# Shaping a minibinder against a response regulator

The target is a response regulator from Alphaproteobacteria, possibly a single domain of the protein: MTDVLSGRRILVVEDESLVAMLLETVLGDMGCDVVGPVSNIGDGLSAVAGEAALDAALLDVNVAGQEVFPIAEALQARGVPFVFSTGYGESGLPEHWRGHPTVQKPFTDTAIRDALMVAMDIRTA

The starting design is a minibinder of 78 residues: PPYLAPFAARAKPSGRLSRSQRRRVYNLHREILKVLRKLVNLGHGEEAFAMPAELTVIDDEDVLRDDLEYLQELLAQQ

Here is the predicted structure of the unmutated complex.
């Protein structure tokens, strides 16, 4: 009944409004509390700096024409796990982020859950 | 076809909508997300997100109705 991610605070960085609303819906059904969604790098950096409790983040690699990596570095420095999301037909991550948990759009519910669980080191039974 | 090209900067939210228009737009968003999520989970996400670039027009009721109709027809083919 209760999702394993229930109660987790998840930052969402995404600039496409419909995708952001889809993510809110999917994460909300899992019982997560969505922080944001934020649609630009500056607001994302402010959220990472200002939120007392973040359990994880979901980061669109390209946000409003900019790469998300400053936010990823801030999360990493704070010890907050995260997942990258990549757009349709986009290539992989730069070399130093290669192998990091990633989902490709369009998202299934299962793909989002599994990637967050991997990033957060949560085991399935 | 012109609806395959992204035109994300063509429209923006405004405060000019009436209370009843905002309610109808909200309901349309909810229905669009419901159908879109079903299509993605069925493996038809690429086709669903290929709908016209008007997906970025979040407060135009007529555009949202056309988007919903497209998604509903796509779902009905499954």
């Amino acid at each position: 009944m209760t999702d394993v991610l229930s109660g987790r605070r998840i930052l969402v960085v995404e600039d496409e409004s419909l995708v952001a609303m889809l993510l809110e819906t999917v994460l909300g059904d899992m019982g997560c509390d969505v922080v944001g969604p934020v649609s630009n790098i500056g607001d994302g950096l402010s959220a990472v700096a200002g939120e007392a409790a973040l359990d994880a983040a979901l980061l669109d690699v390209n946000v409003a024409g900019q790469e998300v990596f400053p936010i990823a570095e801030a999360l990493q420095a704070r010890g907050v796990p995260f997942v990258f999301s990549t757009g349709y037909g986009e290539s992989g991550l730069p070399e130093h982020w290669r192998g990091h948990p990633t989902v490709q759009k369009p998202f299934t519910d299962t793909a989002i859950r599994d990637a967050l669980m991997v990033a957060m080191d949560i085991r399935t039974a | 076809p012109p609806y395959l090209a992204p035109f994300a900067a063509r429209a923006k939210p405004s405060g000019r909508l009436s209370r009843s228009q905002r309610r109808r737009v909200y309901n349309l968003h909810r229905e669009i997300l419901k159908v879109l999520r079903k299509l993605v989970n069925l493996g038809h996400g690429e086709e669903a997100f290929a709908m016209p670039a008007e997906l970025t027009v979040i407060d135009d009721e007529d555009v949202l109705r056309d988007d919903l109709e497209y998604l509903q027809e796509l779902l009905a083919q499954q």

The site combines a largely hydrophobic helical surface, formed by target L18, V19, M21, L22, T25 and V26, with a loop running from target K105 to T108. Two acidic target residues, D29 and D109, lie alongside. Binder helix 2 supplies most of the starting contacts, and helix 3 adds F49.

All structures and binding outcomes here are computed rather than measured, so they may be mistaken. Each round makes one edit to the parent sequence, meaning the best binder so far.

## The hydrophobic face and its surroundings

Round 1 tests L33W. The predicted binding outcome, with the parent sequence as the point of comparison, is a loss. Binder L33, on helix 2, rests against target L18, M21 and L22, whereas the tryptophan variant cannot be placed on the target with confidence. The large indole ring probably needs more room than this position offers.

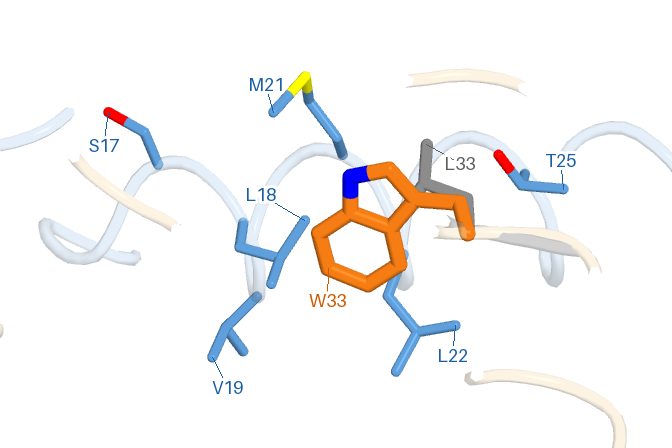
L33W laid onto the parent's pose near target L18, M21 and L22, with the old side chain gray, the new one orange and target residues blue. Dashes in these pictures mark polar contacts in a single prediction; the discussion ignores those that don't recur across predictions.

In round 2, the D62E variant is expected to bind about as well as the parent sequence. Neither acid makes a lasting target contact from this position on helix 4. A hydrogen bond appears elsewhere, between binder E46 and target Y88, without an evident benefit, and D62 stays.

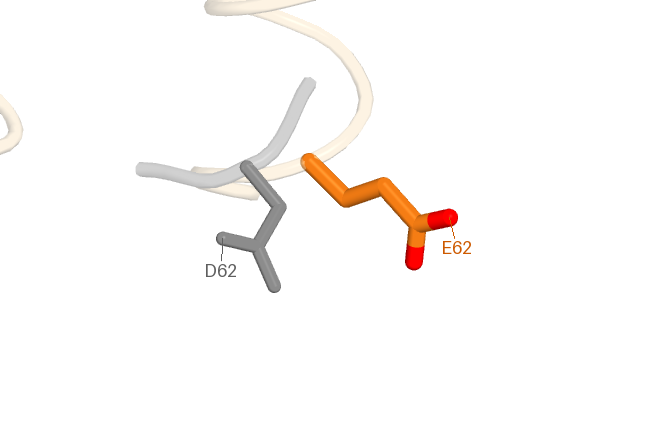
D62E, with no target residue near enough to draw.

Round 3 brings F49M, which, according to the structural model, leaves binding essentially unaffected. The phenylalanine on helix 3 touches target V19, Y88 and P106, while methionine keeps only P106. A flexible hydrophobic chain seems an adequate substitute in this setting, but the parent sequence retains F49.

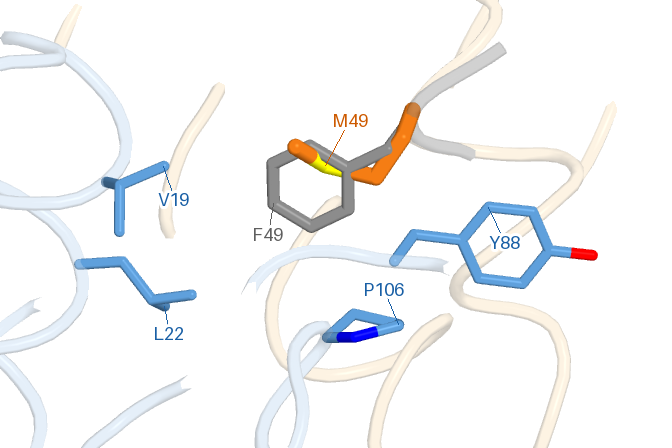
F49M beside target V19, L22, Y88 and P106.

Round 4 tries P52M, and modelled binding rises sharply. Proline at this helix 3 position has no stable contact with the target, but methionine reaches target L18, V19 and L22. Covering that nonpolar patch is a likely source of the gain, and removing proline may also help the helix.

The pose shifts as well. Binder Y26 now meets target M21, binder H29 moves from target M21 to L18, and binder F49 picks up target L22. Binder L36 leaves target L18, and binder V40 leaves target P106. P52M enters the parent sequence.

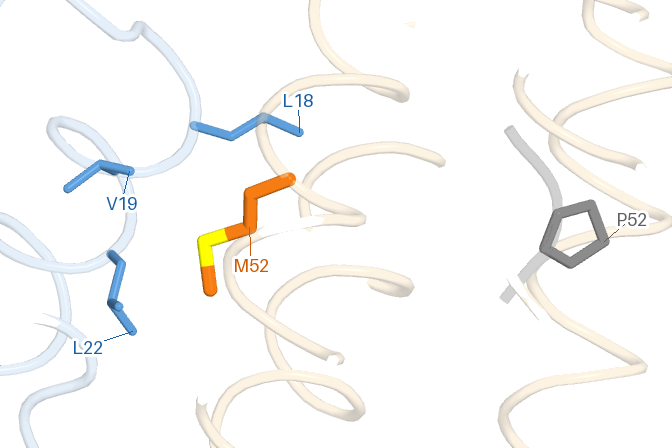
P52M with target L18, V19 and L22, the old binder laid onto the new pose.

Should the binder carry F49I, as in round 5, its affinity is predicted to fall steeply. F49 now spans target V19, L22, K105, P106 and F107, whereas isoleucine touches only target Y88 and P106. Binder M52 also loses target L22, although binder V40 regains target P106. The short, beta-branched isoleucine may lack the reach of phenylalanine or methionine, though methionine's result belongs to the earlier pose.

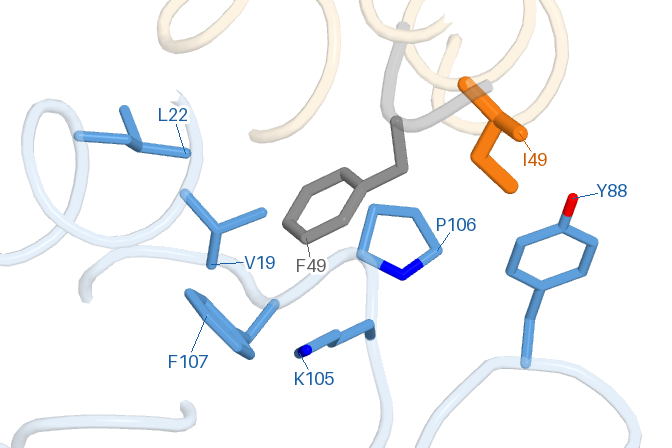
F49I among target V19, L22, Y88, K105, P106 and F107.

## The acidic pair and the neighboring loop

For R37K in round 6, the computed outcome against the parent sequence is a large loss. Binder R37, on helix 2, lies against target L22 and V26 and forms salt bridges with target D29 and D109. Lysine preserves all of these, but binder N41 loses its hydrogen bond to the backbone of target D109. The contacts explain the loss only partly; arginine's broad guanidinium group may hold a geometry that lysine's amine cannot.

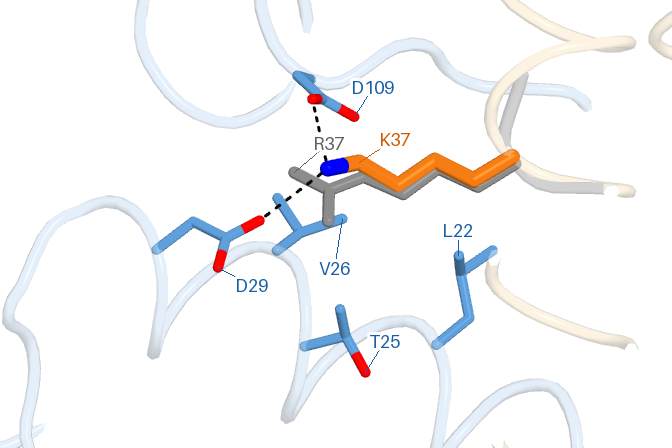
R37K with target L22, T25, V26, D29 and D109.

The N41Y variant of round 7 is expected to bind less tightly than the parent sequence. From helix 2, asparagine hydrogen-bonds to both the backbone and the side chain of target D109. Tyrosine finds no consistent partner, which suggests that its hydroxyl sits too far out to replace the compact amide.

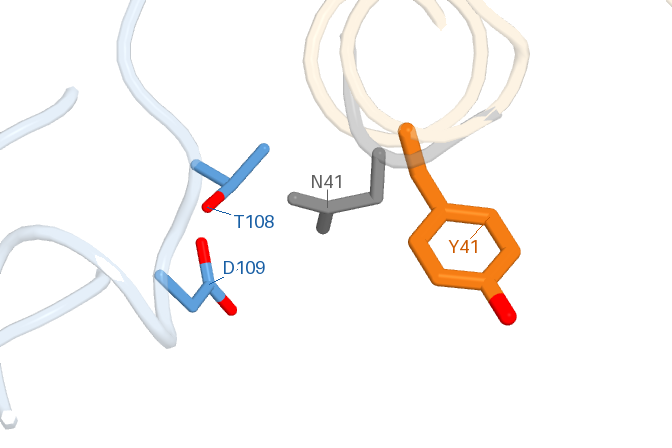
N41Y next to target T108 and D109.

According to the model, V40W in round 8 greatly decreases binding. Valine on helix 2 sits against target T108. Tryptophan instead contacts target L22 and P106, the pose moves, and binder F49 loses target L22 and F107. The new ring appears to compete for surface that F49 already uses, so a residue's added contacts must be weighed against what its neighbors give up.

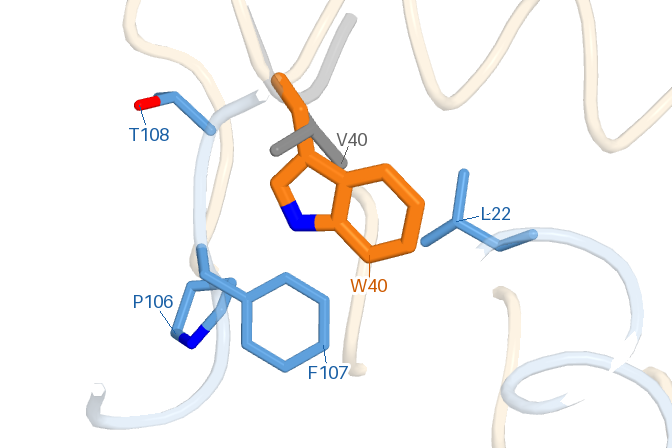
V40W alongside target L22, P106, F107 and T108.

Round 9 tries R37E, and predicted binding drops sharply. The arginine's salt bridges to target D29 and D109 depend on its positive charge, and the glutamate variant has no reliable pose. Repulsion from the two target acids is a plausible cause, on top of the loss of arginine's shape. R37 stays.

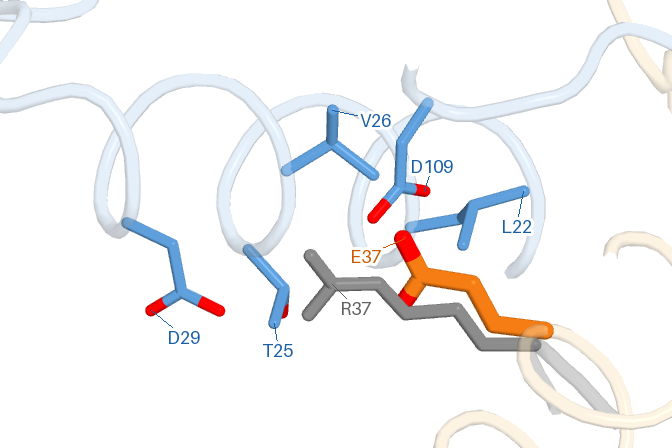
R37E laid onto the parent's pose, near target L22, V26, D29 and D109.

## Along binder helix 3

Should the binder carry E46D, the edit in round 10, its computed affinity holds about steady. Glutamate and aspartate both touch target P106, so the extra length of glutamate seems unimportant. The edit is not carried forward.

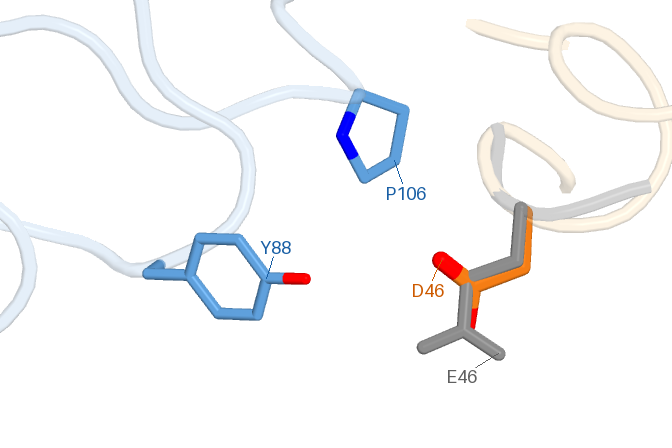
E46D near target Y88 and P106.

The predicted outcome for E47I in round 11, set against the parent sequence, is a wash. Neither side chain engages the target consistently, so the added hydrophobic group apparently has no target surface to cover. E47 remains.

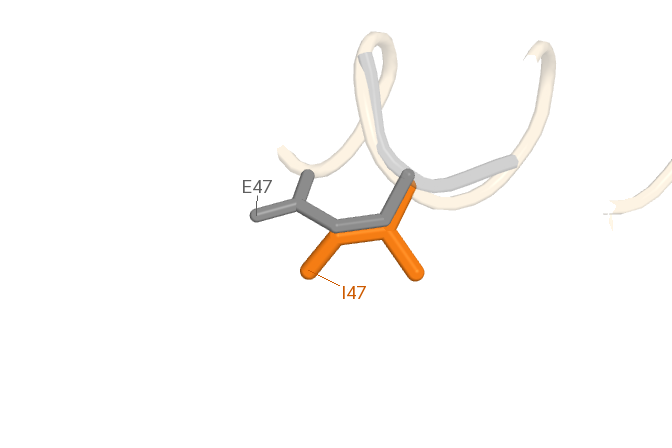
E47I, with no target residue within drawing range.

In round 12, the M52D variant is expected to bind far less tightly than the parent sequence. Methionine covers target L18, V19 and L22, while aspartate leaves the binder without a dependable placement. A short, charged side chain is costly to bury against nonpolar residues. Together with proline's result, this suggests that the position needs both reach and hydrophobicity.

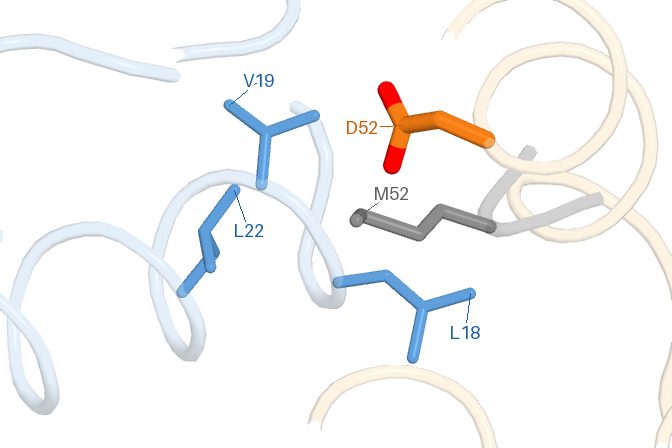
M52D with target L18, V19 and L22.

Round 13 introduces E46K, which in the model leaves binding much as it is. Glutamate rests on target P106, and lysine only grazes it. With aspartate also tolerated, neither length nor charge seems to matter much here. The parent sequence keeps E46.

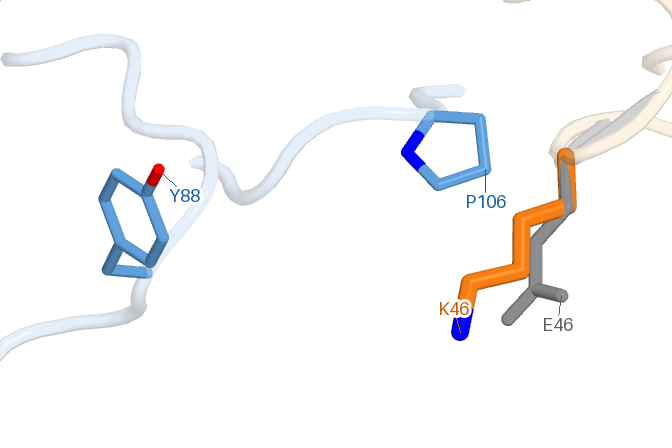
E46K near target Y88 and P106.

## Binder helices 2 and 4

Round 14 tries L33W with M52 in place, and modelled binding drops steeply. In this parent, leucine contacts target M21, and the tryptophan variant again yields no trustworthy pose. The shifted interface seems no better able to accommodate the ring.

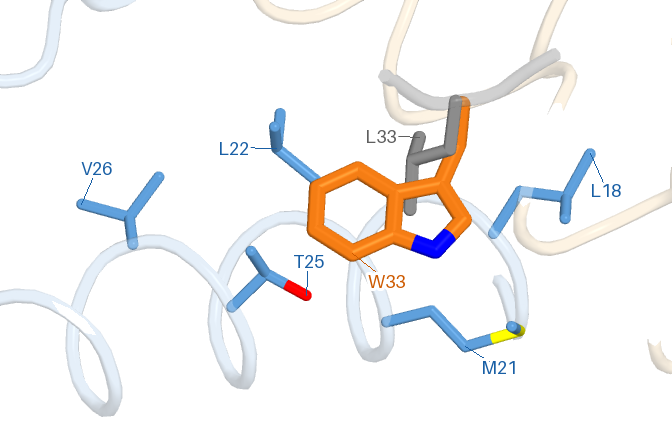
L33W beside target L18, M21, L22, T25 and V26.

Should the binder carry D67I, as in round 15, its affinity is predicted to rise. Neither residue at this helix 4 position holds a contact with the target. Elsewhere, binder T56 gains a contact with target L18 as binder M52 loses one. These contacts do not explain the improvement, though an indirect effect on the binder's own packing is possible. D67I joins P52M in the parent sequence.

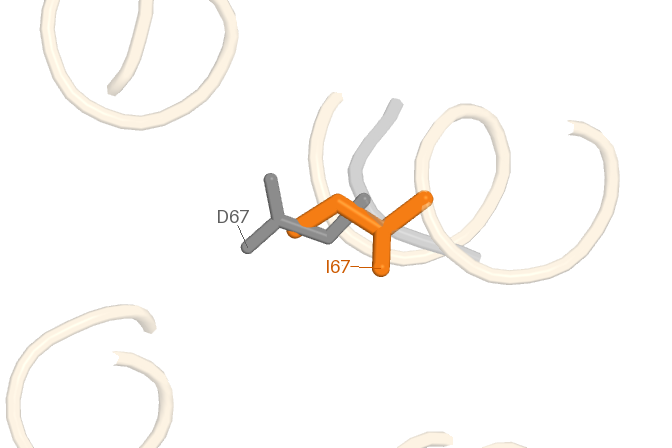
D67I, with no target residue close enough to appear.

For R37M in round 16, the computed outcome relative to the new parent sequence is a large loss. Methionine keeps target L22 and trades target V26 for T108, but both salt bridges disappear. Binder N41 also loses its hydrogen bonds and packing with target D109. New contacts from binder H29 to target M21 and from binder L33 to target L22 do not compensate. Taken with lysine and glutamate, methionine suggests that arginine's charge and shape both matter, perhaps partly by keeping N41 in position.

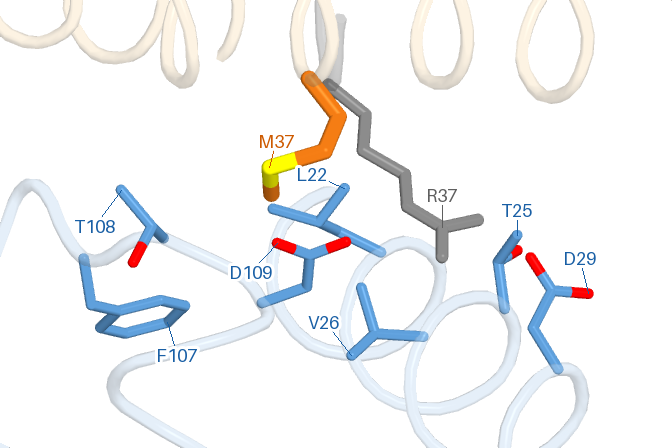
R37M among target L22, V26, D29, T108 and D109.

The L33V variant of round 17 is expected to bind more tightly than the parent sequence. Leucine here touches target L18 and M21, and valine keeps both while adding target L22. Binder H29 gains target M21, binder R37 gains target T25 and binder F49 gains target V19, while binder T56 leaves target L18. A smaller hydrophobic side chain may let helix 2 settle closer, a reading that also fits both losses with tryptophan. The edit is kept.

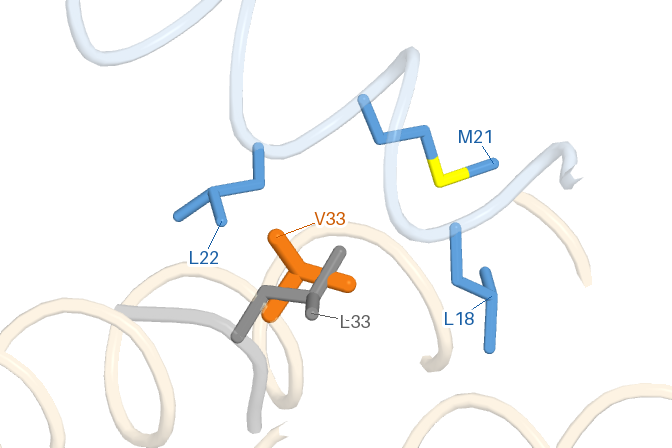
L33V with target L18, M21 and L22.

## The interface as a whole

The best design is L33V+P52M+D67I, predicted to bind far better than the start, with a confidently modelled interface: PPYLAPFAARAKPSGRLSRSQRRRVYNLHREIVKVLRKLVNLGHGEEAFAMMAELTVIDDEDVLRDILEYLQELLAQQ

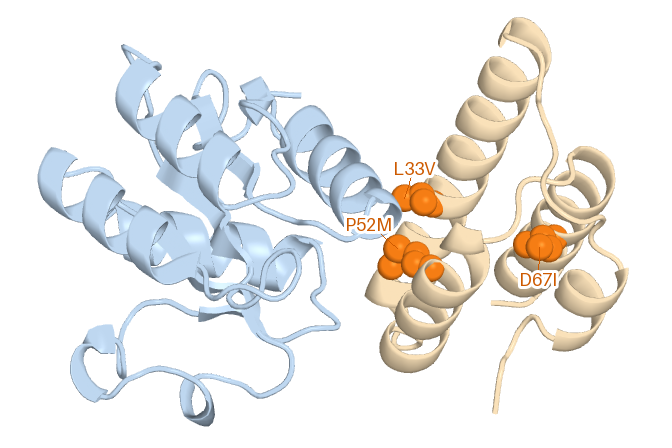
The final complex, with the target pale blue, the binder pale orange and the side chains of L33V+P52M+D67I as orange spheres.

On the target's helical face, the predictions favor hydrophobic side chains of the appropriate size. Binder position 33 does best with a small valine against target L18, M21 and L22, and position 52 with a long methionine against target L18, V19 and L22. Binder F49 links this face to the target loop, with methionine tolerated there in the starting pose. Binder Y26, H29, R30 and L55 add packing around target L18 and M21, though their preferences are untested.

At the target's acidic pair, the predictions favor arginine at binder position 37, bridging both acids, and asparagine at 41, hydrogen-bonded to target D109. A compact valine suits binder position 40 beside target T108. Away from the interface, isoleucine is favored at binder position 67 for uncertain reasons, while binder positions 46, 47 and 62 tolerate the edits tried.

The binder changes to avoid, on these predictions, are bulky rings at 33, 40 or 41, isoleucine at 49, proline or aspartate at 52, and replacement of R37, even by lysine.